# Designing a minibinder against a phage tail assembly chaperone protein

The target was a phage tail assembly chaperone protein.

Target sequence: MTKFESGLGNDNEVSDELYLVRMRYWRDTELARTDWTQVADAPVDQVAWATYRQALRDLPASNSDPRKIELPIAP

Starting binder: QSEEELRRLLKKALKIILDLEERAERRIKREKRRKDPRKARLFEEILRYLRIYRKQVYRMLRSRNASKFVRRIENIIFDLKFFRKIILN

Predicted complex (target, then binder):
């Protein structure tokens, strides 16, 4: 399954706190990128996209070890 | 992107890096006064990345061919936006 990668170089050298704040930043940009799927009459499976977006919101709490968090798969 | 535009981006990035270093230093002092060592260590770590990026930007500005560093420049700019959001919050 796909794990989050921080993009700050060697993730083993990135602290847990920085790794998590970087993941939250990515999560927020991904929510922004997919906002259009929730506009009325968007030509997509809106339930599937809403499920994905809820999984994104739940990501920080999905595992106590941020490096073990698995990314949801977008529709 | 032209060489002139890339050099302008590098100069702008340098100014942003220097400002963010100063803000990170103030943030570290504030978090230590608030007795929040976890946040202080976070901003100390960010400050280390900023100092590395500053040295890289200086090296690229001394180069006569900024175009060979386009991807690195883009990555630095992306990371500076991220660091700015965290430091200012």

Every structure and binding outcome described here was computed rather than measured.

## The target's Gly7–Leu8 loop and neighboring helix

The first candidate combined Q56E, I77V and D79N, and its predicted grip on the target tightened. Binder Asp79 had formed a salt bridge with target Arg22; Asn79 instead hydrogen-bonded to the target's Gly7 backbone and lay against Leu8. Binder Asn75 also reached that backbone, and binder Phe82 met Leu8. Positions 56 and 77 made no lasting contact, so the neutral amide was the likeliest contributor, though it was not isolated. All three replacements entered the working design.

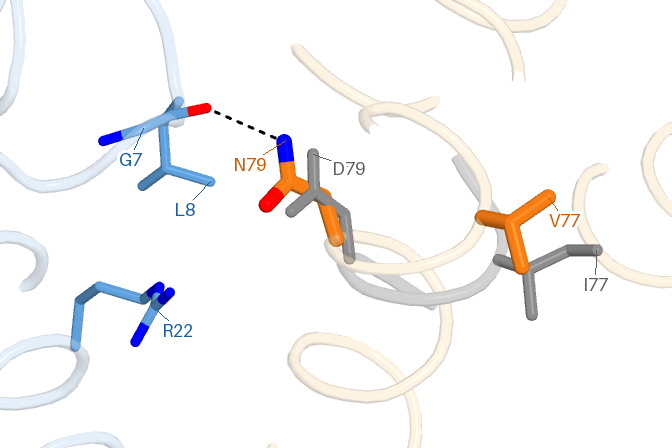
D79N and I77V, with old side chains in gray, new ones in orange, and target Gly7, Leu8 and Arg22 in blue. The close-ups each come from a single predicted structure, whose polar contacts are dashed; the description keeps to bonds found in a majority of the models.

When introduced together, R38W, Y53F and F82H severely impaired predicted binding. Binder Arg38 had paired with target Glu17, Tyr53 had grazed target Leu8, and Phe82 had covered target Leu8, Leu18, Val21, Arg22 and Tyr25. The candidate could not be placed reliably, but a smaller, more polar histidine plausibly suited that broad patch poorly.

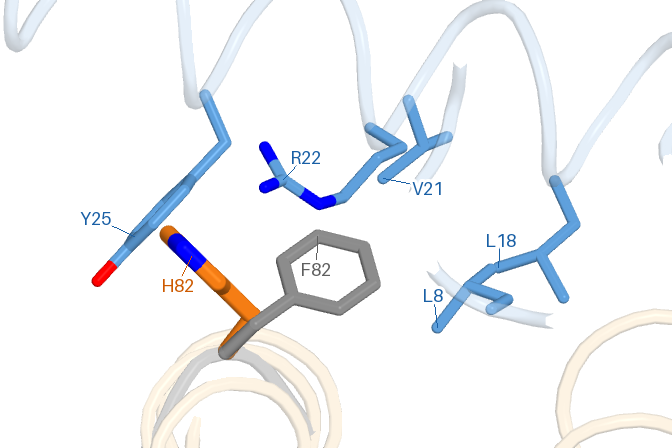
F82H laid onto the earlier design's pose, with target Leu8, Leu18, Val21, Arg22 and Tyr25.

The computed effect of E45D, Y49I and Y53F on binding was strongly detrimental. The binder's shorter Asp45 kept a hydrogen bond to target Ser15 but lost the one to its backbone. Neither Asp45 nor Ile49 rested on target Leu18 as their predecessors had, suggesting that reach mattered.

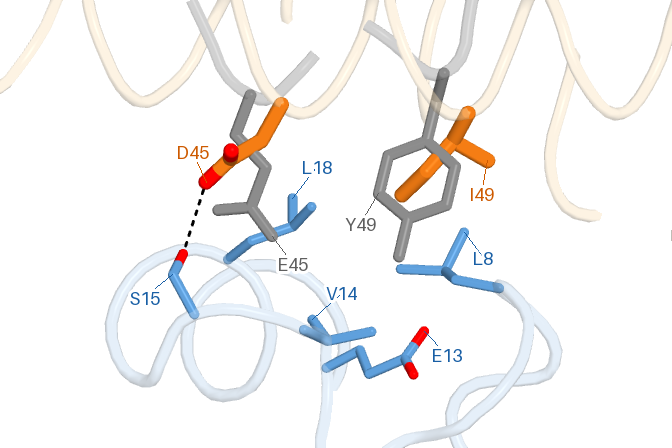
E45D and Y49I with target Leu8, Glu13, Val14, Ser15 and Leu18.

According to the structural model, Y49H, Y53F and F82W greatly decreased binding. Binder His49 kept target Leu8 but lost Leu18, while Trp82 lost target Val21, which binder Leu42 picked up. Either replacement may have spoiled the hydrophobic fit.

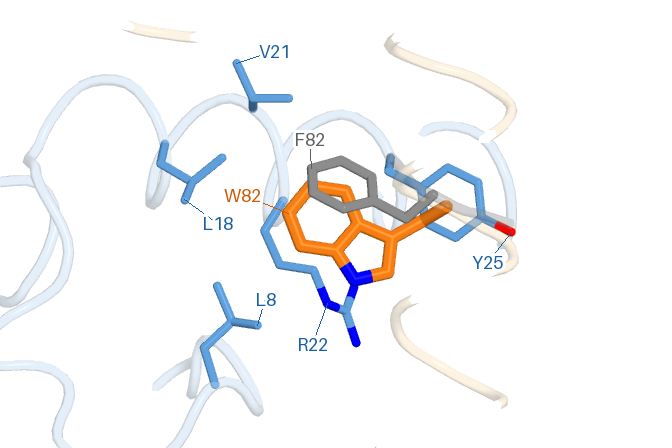
F82W with target Leu8, Leu18, Val21, Arg22 and Tyr25.

For Y53F alone, binding was expected to be stronger than the working design's, and the replacement was kept. Binder Tyr53 had only brushed target Leu8, whereas Phe53 settled against it, probably because shedding the hydroxyl suited an aliphatic neighbor. Binder Arg72 gained hydrogen bonds to the target's Gly7 and Leu8 backbone, and Tyr49 reached target Val14, although binder Asn75 and Phe82 gave up their loop contacts. The accompanying replacements had apparently masked this benefit earlier.

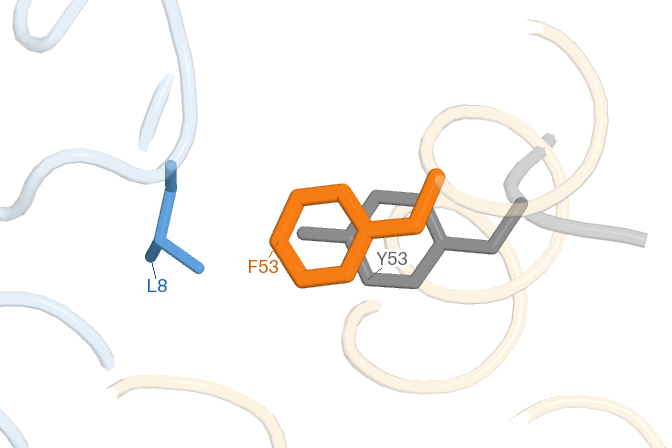
Y53F beside target Leu8.

## The rim at target Tyr25, the loop and outlying positions

With K81E, the modelled grip neither tightened nor loosened, so the binder kept Lys81. Both side chains merely skimmed target Tyr25, which probably explained the indifference to charge.

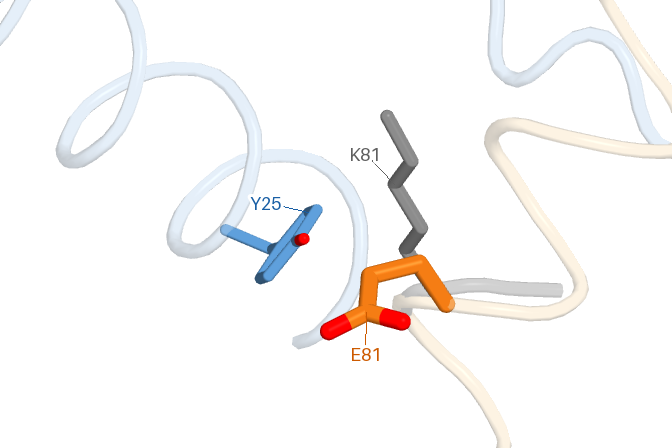
K81E beside target Tyr25.

Introducing the reversions F53Y and N79D sharply impaired predicted binding. Binder Asp79 regained its salt bridge with target Arg22, but Asn79 had been hydrogen-bonding to both that arginine and the target's Ser6 and Gly7 backbone. Binder Arg72 also released the loop, and Tyr53 scarcely met target Leu8. An amide can donate hydrogen bonds as well as accept them, a likely advantage over a carboxylate here.

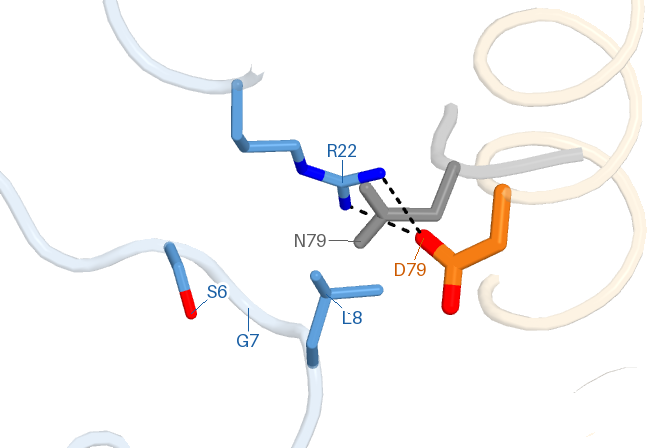
N79D with target Ser6, Gly7, Leu8 and Arg22.

The predicted effect of Y49R, F78L and I86S was highly unfavorable, with no dependable binding geometry. Binder Tyr49 had covered target Leu8, Val14 and Leu18; Phe78 had lain on target Arg22, Tyr25 and Thr29; and Ile86 had met target Val21. Placing charged or polar groups against aliphatic residues was a plausible cause.

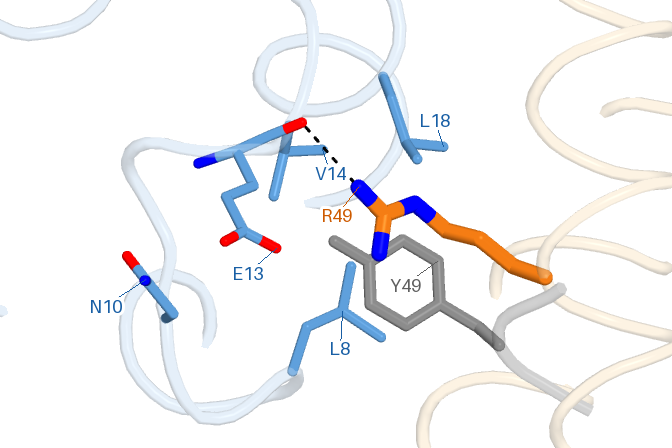
Y49R with target Leu8, Asn10, Glu13, Val14 and Leu18.

In the model, A66P left binding essentially unaffected and was not adopted. Neither alanine nor proline at this binder position engaged the target consistently.

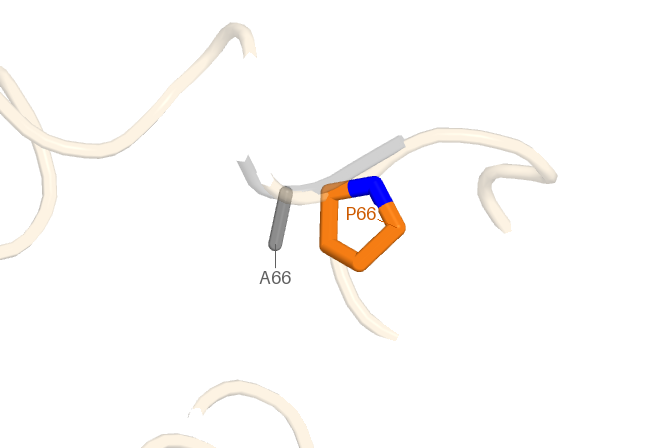
A66P, with no target residue near enough to draw.

For Y49H, F53Y and N79D, expected binding was far weaker than the working design's. Binder His49 retained only target Leu8, and Asp79 lost the amide's hydrogen bonds without forming a salt bridge. A new hydrogen bond from binder Tyr53 to the target's Gly7 backbone evidently did not compensate.

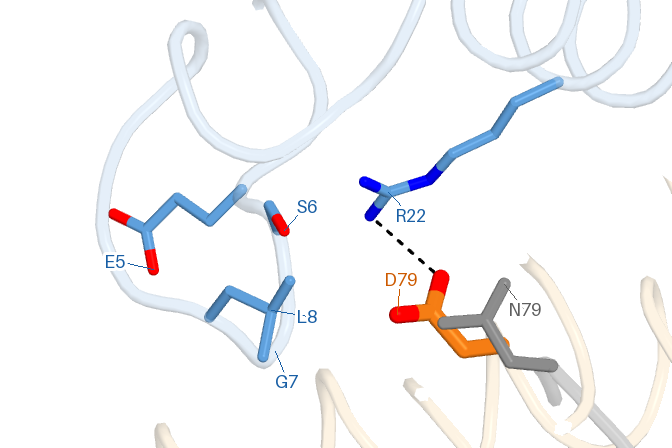
N79D with target Glu5, Ser6, Gly7, Leu8 and Arg22.

## Around target Ser15, Leu8 and Leu18

The predicted grip of the E45Y, K81L and I86L candidate loosened drastically, and its placement was uncertain. Binder Lys81 had been marginal and Ile86 had touched target Val21, while Glu45 had held target Ser15 through hydrogen bonds. Losing that carboxylate seemed the likeliest problem, though the replacements could not be separated.

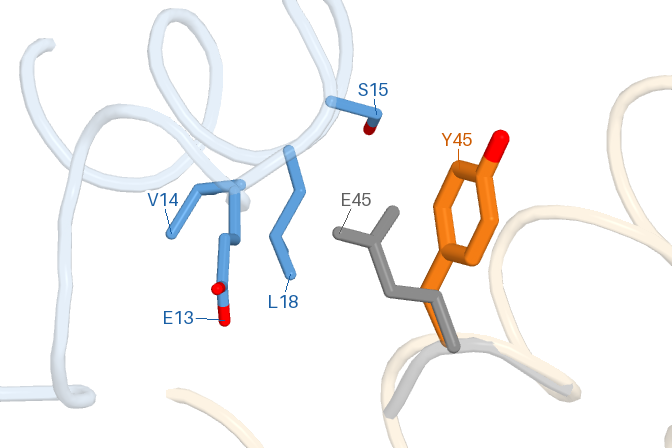
E45Y laid onto the earlier design's pose, with target Glu13, Val14, Ser15 and Leu18.

Introduced alone, F53L impaired computed binding. Binder Leu53 made no stable contact where the phenyl ring had met target Leu8. Binder Arg72 lost its backbone hydrogen bonds, and Tyr49 lost target Val14. Hydrophobicity alone seemed insufficient; the ring's size and shape may have helped seat the loop.

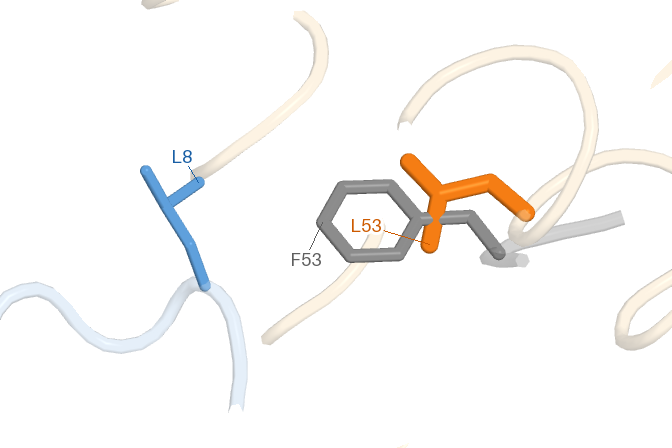
F53L beside target Leu8.

The modelled effect of I46Y on binding was severely detrimental. Binder Tyr46 still rested on target Leu18, as isoleucine had, and only binder Arg72's bond to the target's Leu8 backbone disappeared. The contacts did not explain so large a drop, although crowding by the bulkier ring was possible.

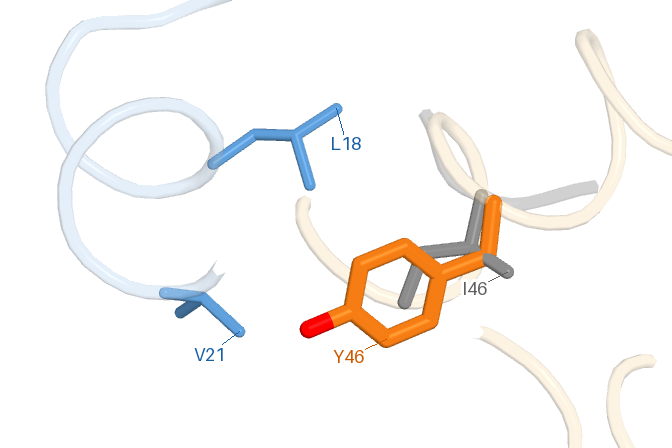
I46Y with target Leu18 and Val21.

According to the prediction, E45A, F53M and F82W decreased binding greatly, leaving no trustworthy arrangement of the complex. Alanine could not supply binder Glu45's hydrogen bonds to target Ser15, and the phenyl rings facing target Leu8 and the target helix were both replaced. Any of these could have contributed.

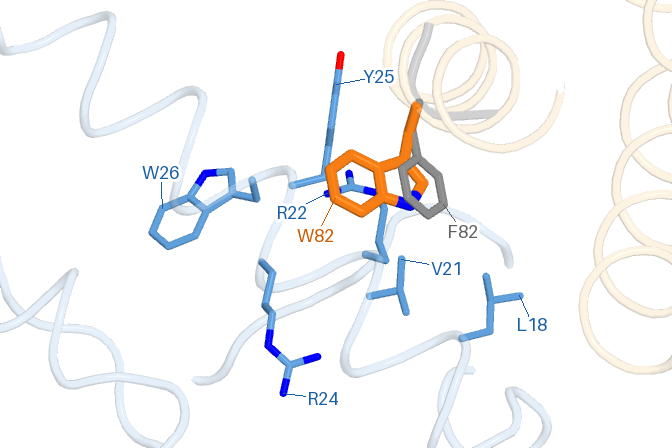
F82W laid onto the earlier design's pose, with target Leu18, Val21, Arg22, Arg24, Tyr25 and Trp26.

## The binder's third helix and the edge at target Glu17

For R71Q, binding was expected to be on par with the working design's. Neither side chain held a persistent target contact, and the binder kept Arg71.

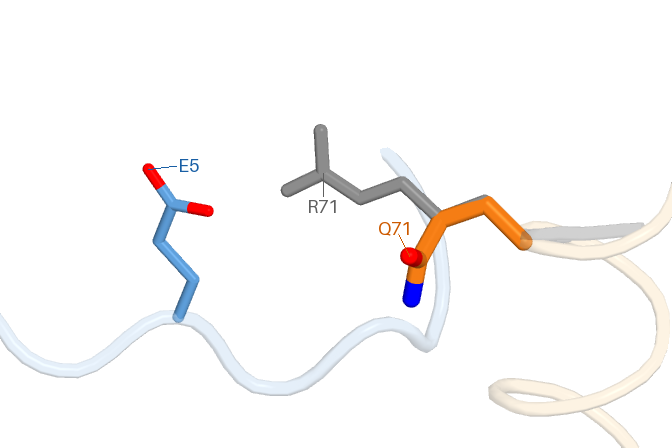
R71Q with target Glu5.

With F53Y, F78K and F83L, the computed grip became far looser, and no reliable pose emerged. Binder Phe53 and Phe83 had both pressed on target Leu8, so its hydrophobic seat probably suffered. Binder Lys78 would also have brought positive charge near target Arg22.

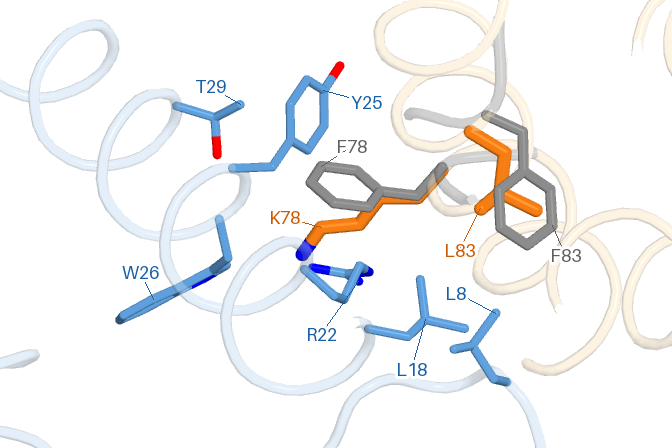
F78K and F83L laid onto the earlier design's pose, with target Leu8, Leu18, Arg22, Tyr25, Trp26 and Thr29.

When introduced together, F78L and K85S improved predicted binding, and both joined the working design. Binder Phe78 had spread over target Arg22, Tyr25 and Thr29, yet Leu78 only grazed Arg22. Binder Ser85 likewise hardly reached target Tyr25, on which Lys85 had rested. These diminished contacts did not explain the gain, and neither replacement could be credited alone.

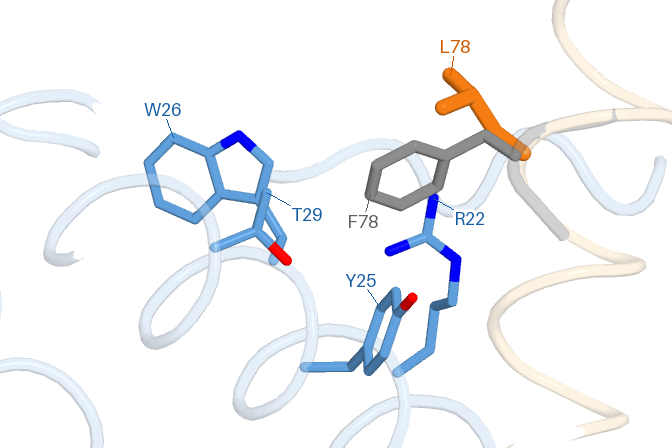
F78L with target Arg22, Tyr25, Trp26 and Thr29.

The effect of K55S, N79W and I86V on modelled binding was strongly detrimental. Binder Trp79 lay against target Glu5, Leu8 and Arg22 and kept the Ser6 backbone bond, but lost asparagine's hydrogen bonds to Gly7 and Arg22. Binder position 55 stayed out of contact, while Val86 met target Val21 more fully. Extra packing apparently could not replace the polar network.

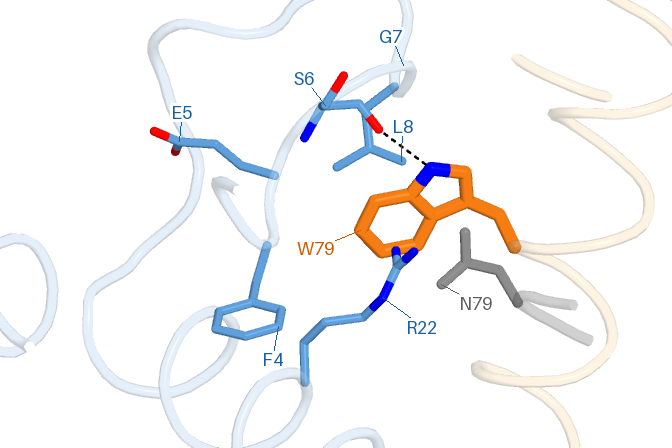
N79W with target Phe4, Glu5, Ser6, Gly7, Leu8 and Arg22.

In the structural model, R38K left binding about the same, and the binder kept Arg38. Lysine lost the salt bridge to target Glu17 and scarcely touched it, suggesting that this ion pair contributed little.

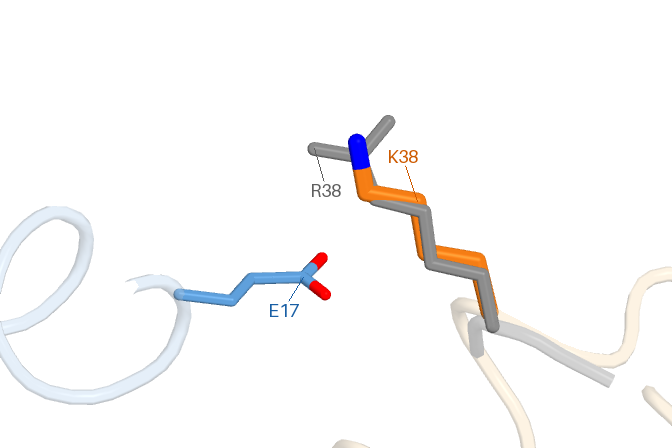
R38K beside target Glu17.

## What this target wants from a binder

The best design carried Y53F, Q56E, I77V, F78L, D79N and K85S. It was predicted to bind far better than the starting design, with a confidently modelled interface.

Final sequence: QSEEELRRLLKKALKIILDLEERAERRIKREKRRKDPRKARLFEEILRYLRIFRKEVYRMLRSRNASKFVRRIENIVLNLKFFRSIILN

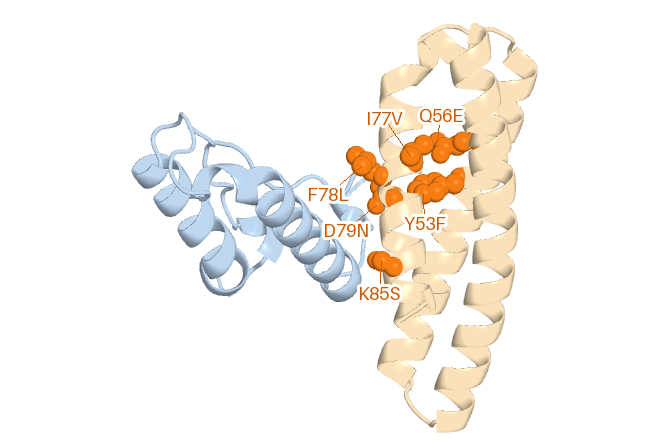
The final complex, with the target in pale blue, the binder in pale orange and side chains differing from the start as orange spheres.

The predictions favored hydrogen bonds to the target's loops. Binder Asn79 linked the target's Ser6 and Gly7 backbone with Arg22, binder Arg72 held the Gly7 and Leu8 backbone, and binder Glu45 reached target Ser15. A compact amide at 79 and a long carboxylate at 45 appeared preferred, although alternatives were tried only in combinations.

They also favored closely fitted hydrophobic side chains. Binder Leu42, Ile46, Tyr49 and Phe82 surrounded target Leu18, with Phe82 extending to target Val21, Arg22 and Tyr25, while binder Tyr49 and Phe83 met target Leu8. At binder position 53, phenylalanine outperformed tyrosine and leucine in single replacements, even though its own Leu8 contact did not persist in the final model.

The computed results argued against tyrosine at binder position 46 and, less directly, against replacing Tyr49 or Phe82. They tolerated the replacements tried alone at 38, 66, 71 and 81, and favored the smaller pair Leu78 and Ser85, so more contact did not always mean better predicted binding.